Student: The site on this Crp/Fnr family transcriptional regulator from Burkholderiales is mostly greasy helix surface, with arginines and glutamates scattered around it. How does a 63-residue minibinder cover the grease while accommodating the charges?

The target sequence: MAAQDTASQASNDDLSDTRLVQGEGPGRWKRIQAQLAHLPIFKELPPDQLEPIAKGTQEVHALRGTTLFHSGDPCLGFHMLVYGRVKLVFVSSTGSERVVRLVGPGEGFGEALMFMGRNYIVTAQTLVDSLLLHINRDTLMEQLEKGSDVARLMLAGLSERLYRLMGELEAYTLQNGVQRLVNYLLQEWPGEEGVPFRIDVGKSVIASRLNLTPEHLSRTLRDLMDRDLIRVQRRNFTILDSAALRQYGALPDMRG

The starting binder: MSILEEFLEKIEKNPNPTLKELFEIFIETFEEYKKTNPDVSETELLMLAFVFEYYAELVKAKQ

Here is the predicted structure of the unmutated complex.
Amino acid sequence: MAAQDTASQASNDDLSDTRLVQGEGPGRWKRIQAQLAHLPIFKELPPDQLEPIAKGTQEVHALRGTTLFHSGDPCLGFHMLVYGRVKLVFVSSTGSERVVRLVGPGEGFGEALMFMGRNYIVTAQTLVDSLLLHINRDTLMEQLEKGSDVARLMLAGLSERLYRLMGELEAYTLQNGVQRLVNYLLQEWPGEEGVPFRIDVGKSVIASRLNLTPEHLSRTLRDLMDRDLIRVQRRNFTILDSAALRQYGALPDMRG
Amino acid sequence: MSILEEFLEKIEKNPNPTLKELFEIFIETFEEYKKTNPDVSETELLMLAFVFEYYAELVKAKQ
Repeated sequence: MAAQDTASQASNDDLSDTRLVQGEGPGRWKRIQAQLAHLPIFKELPPDQLEPIAKGTQEVHALRGTTLFHSGDPCLGFHMLVYGRVKLVFVSSTGSERVVRLVGPGEGFGEALMFMGRNYIVTAQTLVDSLLLHINRDTLMEQLEKGSDVARLMLAGLSERLYRLMGELEAYTLQNGVQRLVNYLLQEWPGEEGVPFRIDVGKSVIASRLNLTPEHLSRTLRDLMDRDLIRVQRRNFTILDSAALRQYGALPDMRG
Repeated sequence: MSILEEFLEKIEKNPNPTLKELFEIFIETFEEYKKTNPDVSETELLMLAFVFEYYAELVKAKQ
């Protein structure tokens, strides 16, 4: 259960802002099964595989601004957002927030912590009136052990996020490589612009020291030369404009 | 020890990785695990993939 799905542990009065759907037997889980079947991850799961999941699933109706769980709360399953919007945040000791993720309809959250068997390290809060489904850990793990299609479908549902992450990794690698090379050159630099200085190692060794491929190093050196920041001839380097070189190397992962 | 536990042990040794370092830890874990566990299950891959993506989002949020 999410921490404020401990709403099932709260007094009856505490359920006024977060409602668990009342009902028992086939009517309750058949409704939940229909809701699950419309979600991207579950829509192609055969009904006989979806039914056990529905039986281990609870509806969570949460008004705008409801905290679903706090950092430190036990993670006993994961959520799927049917409609609404949820933010996942780090909260500092002074109450400031740093947004880790914004969750939209059809998306899940909490899967990683469920798999790790760890408590939440973020706080989840609704940004608008929201409907969520909380899928119990043991229920899901039982289906995974039976060889259900659910693993493949959950991986397929994650693929768009992984694809974007790989693209971001390429951007980080290029910027980090430039930053590392610039810092290395400035560390070797005697401090006189326009005066050649020698670095007594080959470019393959430099690439290895900076954790760059040789191609990546060559491309970065060429870019610096094309910008008139450095000159390179074999093992002789010249810094042409140290202030511009520092500024270029300090261009952060501006994200965006 | 599971592939996920091996990944998490490497994270513990570098608790504030860059995104590149995180990816390197992921690849290293997978390659090392396969040497002694050639039949890595879909469930194990699912768990690792979600955990990797989770840490990637945390790294991005700290920038």

Tutor: Mainly with its third helix, helped by the other two. All the structures and binding effects here come from prediction, with no laboratory measurement behind them.

Student: On that third helix, binder Ala49 only grazes target Leu155, Leu158 and Leu162. Is alanine 49 to glutamate likely to strengthen binding?

Tutor: No, it is probably neutral. Glu49 skims the same leucines and target Arg161 without forming a salt bridge. The working design, our best so far, remains the starting binder.

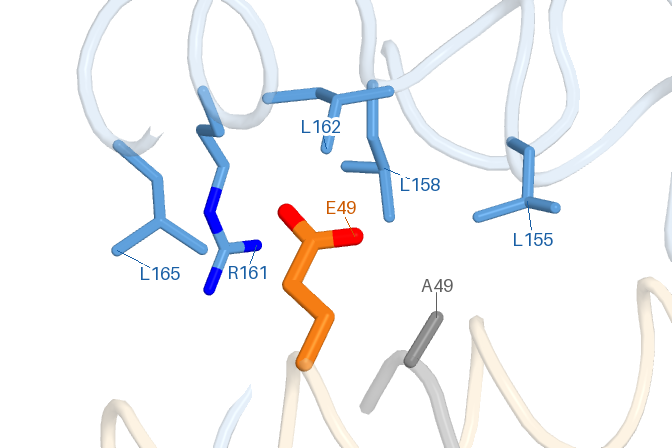
Alanine 49 to glutamate near target Leu155, Leu158, Arg161 and Leu162, with the old side chain gray, the new one orange and the target blue. These views use one predicted model apiece and draw its polar contacts as dashes; only those that persist from model to model count as bonds in the text.

Student: The binder's terminal Gln63 has a backbone hydrogen bond with target Arg98. What is the impact of glutamine 63 to tryptophan?

Tutor: Predicted binding is about the same. Trp63 rests against target Tyr172, but the hydrogen bond goes, perhaps an even trade. The mutation is not kept.

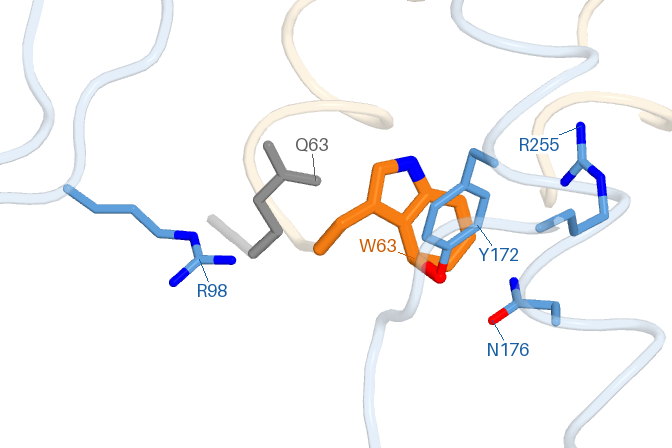
Glutamine 63 to tryptophan, with target Arg98 and Tyr172.

Student: Binder Leu8 touches target Met116 and Arg118, Phe50 sits among Glu111, Ala112, Phe115, Met154 and Leu158, and Leu58 meets Phe90 and Val100. Is a variant with leucine 8 to tyrosine, phenylalanine 50 to tyrosine and leucine 58 to aspartate better or worse?

Tutor: Far worse in the prediction, and it is dropped. No reliable bound arrangement emerges, so there are no contacts to interpret. Aspartate against a greasy patch is a plausible cost, but any of the three could contribute.

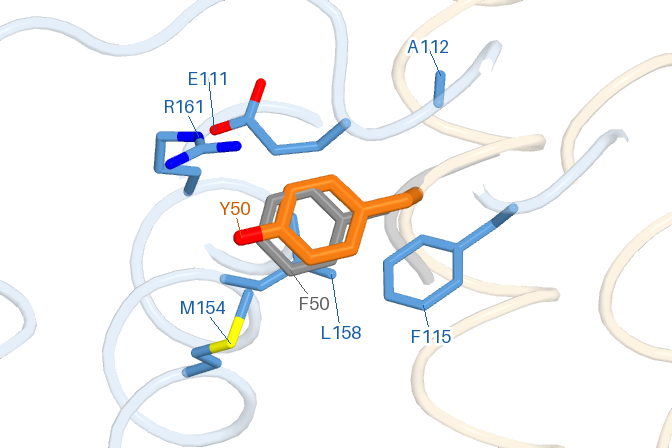
Phenylalanine 50 to tyrosine, with target Glu111, Phe115, Met154 and Leu158.

Student: Binder Tyr54 lies against target Ala112, Leu113, Met116 and Ile121. How does binding shift with tyrosine 54 to phenylalanine, joined by alanine 49 to glycine and phenylalanine 50 to tyrosine at the sites already described?

Tutor: Predicted binding shifts sharply upward, and this becomes the working design. Phe54 keeps those contacts and adds target Val122, Tyr50 hydrogen-bonds to the backbone of target Met154, and Gly49 makes little contact. Perhaps one hydroxyl leaves a greasy pocket while another finds a partner, though the credit cannot be divided. Tyr50 alone seems unlikely to explain the previous variant's result.

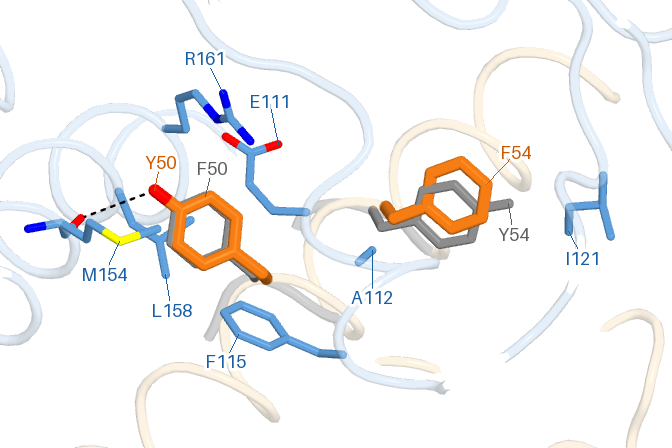
Phenylalanine 50 to tyrosine and tyrosine 54 to phenylalanine, with target Ala112, Phe115, Ile121 and Met154.

Student: Binder Glu53 now forms salt bridges with target Arg161 and Arg164, Phe54 fills its pocket, and Leu58 touches Val100. Are glutamate 53 to isoleucine, phenylalanine 54 to tryptophan and leucine 58 to alanine likely to strengthen binding?

Tutor: No, together they probably weaken it greatly, so none is kept. Ile53 cannot form salt bridges, Trp54 loses target Met116 and Val122, and Ala58 trades Val100 for Phe90. Lost charge pairing and a poorer fit could both matter.

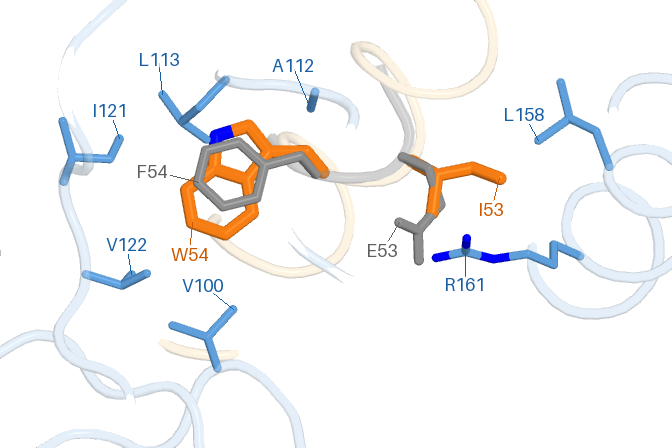
Phenylalanine 54 to tryptophan and glutamate 53 to isoleucine, with target Ala112, Ile121, Leu158 and Arg161.

Student: In the binder's first helix, Glu12 forms a salt bridge with target Arg118. What does glutamate 12 to asparagine do?

Tutor: Modelled binding is essentially unaffected, and Glu12 stays. Asn12 has no lasting target contact, which suggests that bridge is worth little. Water competes well for exposed charges.

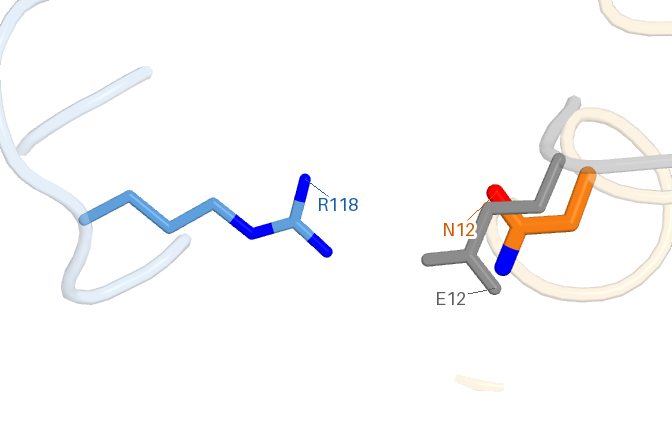
Glutamate 12 to asparagine, with target Arg118.

Student: Binder Glu57, on the third helix, pairs with target Arg164. Would glutamate 57 to aspartate bind better or worse?

Tutor: Better, by prediction, and Asp57 joins the working design. The shorter acid gives up that bridge and only brushes target Val100 and Arg101. Binder Lys60 also no longer sits near the like-charged Arg164, which may relieve repulsion, but the contacts do not fully explain the gain.

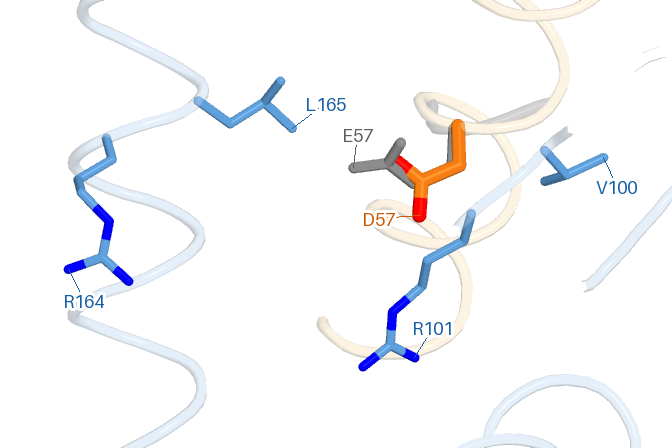
Glutamate 57 to aspartate, with target Val100, Arg101 and Arg164.

Student: On the second helix, binder Lys20 just reaches target Leu169. How does binding shift, if at all, with lysine 20 to glutamate?

Tutor: It shows no real predicted shift, so Lys20 stays. Glu20 skirts target Leu169, Thr173 and Asn176, probably too loosely for its charge to matter.

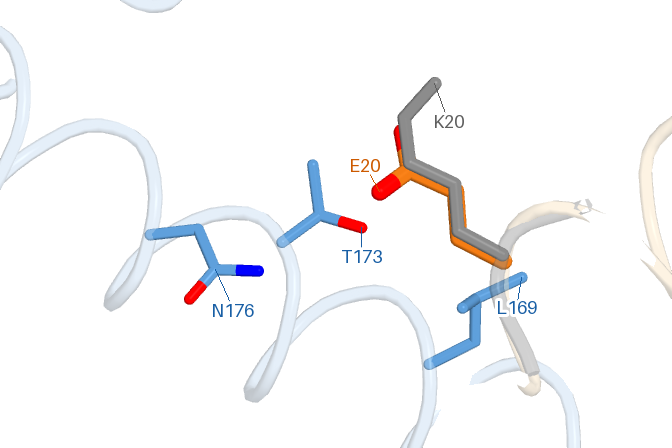
Lysine 20 to glutamate, with target Leu169, Thr173 and Asn176.

Student: Binder Ile11 and Glu44 make no consistent target contact, while Leu58 touches Val100. Are isoleucine 11 to valine, glutamate 44 to aspartate and leucine 58 to isoleucine likely to help?

Tutor: No, they probably weaken binding, and they are set aside. Val11 and Asp44 remain off the interface, and Ile58 meets target Phe90 instead. Binder Leu19, Glu53 and Tyr55 each lose a packing contact, so the helices may sit less well.

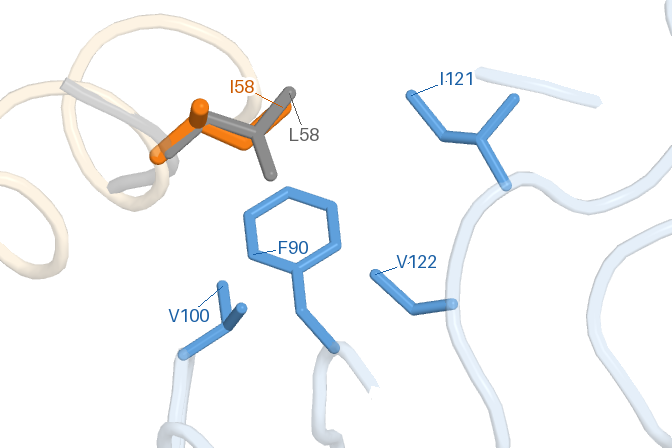
Leucine 58 to isoleucine, with target Phe90 and Val100.

Student: Near the end of the third helix, binder Ala61 rests on target Val100. What is the effect of alanine 61 to phenylalanine?

Tutor: Computed binding strength decreases, so Ala61 stays. The ring reaches target Phe90, Arg98, Val99 and Val100, but binder Phe54 loses Val122, Tyr55 loses Met116 and Leu58 loses Val100. Despite some new contacts elsewhere, the bulk seems to nudge the helix out of its preferred seat.

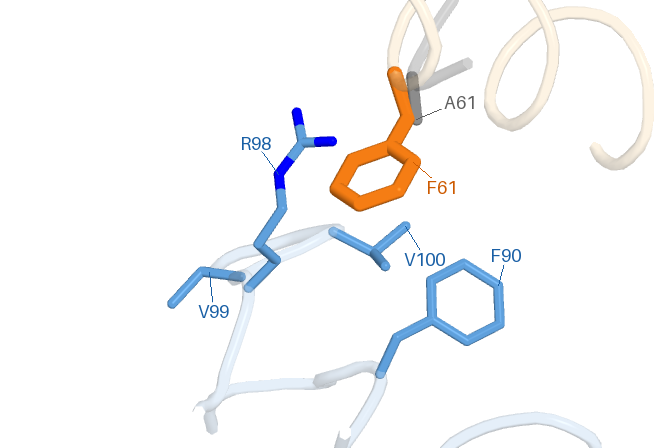
Alanine 61 to phenylalanine, with target Phe90, Arg98, Val99 and Val100.

Student: Binder Glu24 has no regular target partner, Glu42 lies on target Leu155, and Lys62 grazes Arg98. Is a variant with glutamate 24 to glutamine, glutamate 42 to aspartate and lysine 62 to methionine better or worse?

Tutor: Neither, the prediction is about level, and the working design stands. Gln24 stays clear, Asp42 still touches Leu155, and Met62 finds target Phe90. These look like tolerant edge positions.

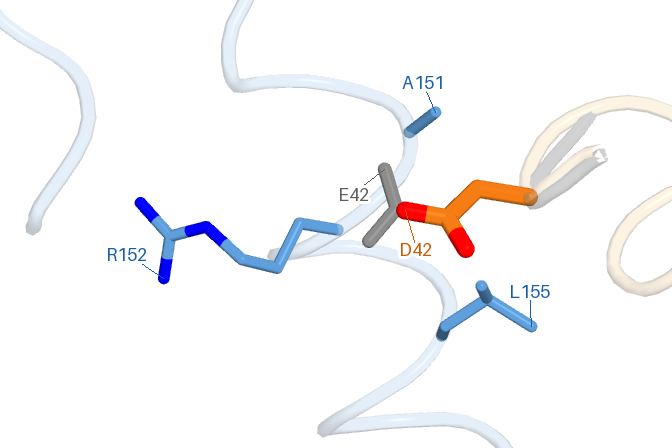
Glutamate 42 to aspartate, with target Ala151, Arg152 and Leu155.

Student: And lysine 62 to methionine alone, replacing that light touch on target Arg98: does binding shift?

Tutor: Not appreciably in the model, so Lys62 remains. Met62 lies against target Phe90 and Arg98, while binder Tyr55 loses Met116. Extra grease at this tip apparently buys nothing overall.

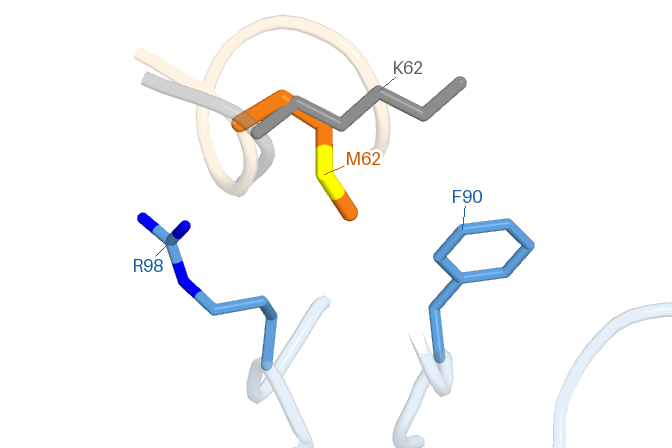
Lysine 62 to methionine, with target Phe90 and Arg98.

Student: Binder Glu53 lies against target Leu158 and forms a salt bridge with Arg161. Is glutamate 53 to arginine likely to strengthen binding?

Tutor: No, it probably weakens it severely, and Glu53 stays. Arg53 pairs with target Glu111, but lies against Arg161 and near Arg101, both positive. This single mutation suggests the spot favors an acid, which also fits the variant carrying Ile53.

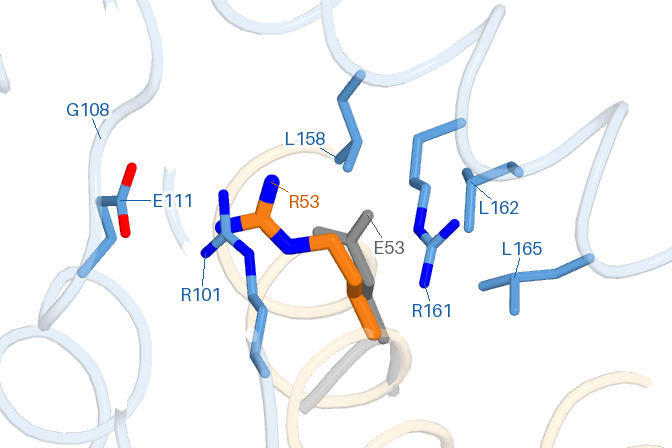
Glutamate 53 to arginine, with target Arg101, Glu111 and Arg161.

Student: Binder Glu12 now only brushes target Arg118, Val51 covers Ala112 and Met116, and Leu58 touches Val100. What is the impact of glutamate 12 to aspartate, valine 51 to alanine and leucine 58 to isoleucine?

Tutor: Expected binding decreases, and none is carried forward. Asp12 bridges to Arg118 and Ile58 keeps Val100, but Ala51 loses Met116 and scarcely reaches Ala112. Thinner packing may be responsible, though Ile58 has now appeared in two weaker variants, never alone.

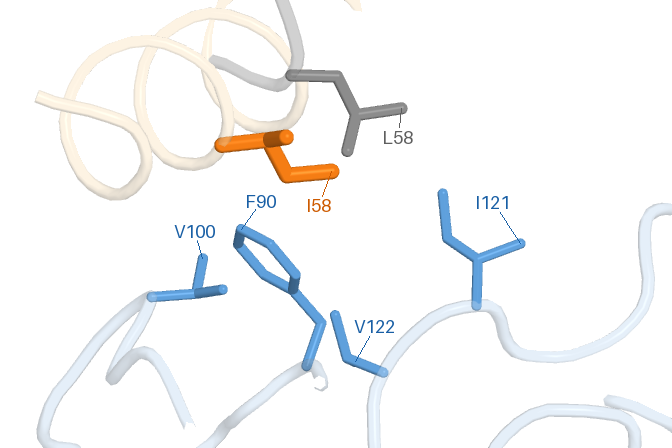
Leucine 58 to isoleucine, with target Phe90, Val100, Ile121 and Val122.

Student: Binder Leu8 touches target Met116, Lys20 grazes Leu169, and Tyr50 sits among Glu111, Phe115, Met154 and Leu158. Would leucine 8 to tyrosine, lysine 20 to glutamine and tyrosine 50 to methionine bind better or worse?

Tutor: Much worse, according to the prediction, so they are dropped. Tyr8 and Gln20 hydrogen-bond to target Arg118 and Asn176 respectively, and Met50 keeps the same neighbors, but binder Leu46 loses Phe115 and Leu144. A flexible methionine may brace this region less well than a ring. Tyr8 is also suspect, since both variants carrying it fare very poorly.

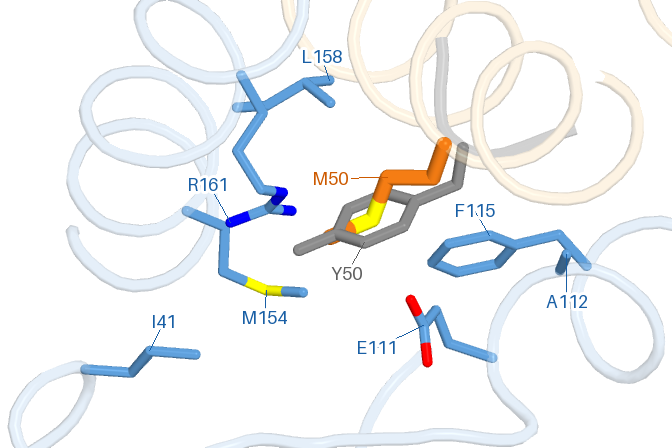
Tyrosine 50 to methionine, with target Glu111, Phe115, Met154 and Leu158.

Student: Which design is best overall?

Tutor: The one carrying Gly49, Tyr50, Phe54 and Asp57. It has a confidently modelled interface and is predicted to bind far better than the start.

Its sequence: MSILEEFLEKIEKNPNPTLKELFEIFIETFEEYKKTNPDVSETELLMLGYVFEFYADLVKAKQ

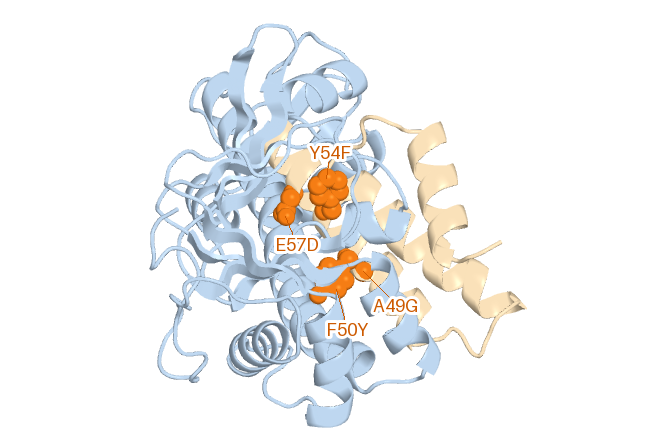
The whole final complex, with the target pale blue, the binder pale orange and the side chains that differ from the start as orange spheres.

Student: So what does this target want?

Tutor: The predictions favor a closely fitted, nonpolar face on the binder's third helix. Leu46 and an aromatic Tyr50 cover target Phe115 and Met154, while Val51 and Phe54 cover Ala112 and Met116, with Phe54 reaching Ile121 and Val122. Phe52 lies on target Leu162 and Leu165, and Leu58 and a small Ala61 on Val100. From the other helices, Leu4 and Leu8 meet target Met116, and Leu19 and Phe23 meet Leu169.

Among the charges, they favor glutamate at binder position 53 facing target Arg161, and the shorter aspartate at 57. Binder positions 12, 20, 62 and 63 look tolerant. Avoid a positive charge at 53 and bulk at 61. On the weaker evidence of combined mutations, be wary of tyrosine at 8, methionine at 50, alanine at 51, tryptophan at 54 and replacing Leu58. New contacts at the edges do not appear to repay a disturbed core.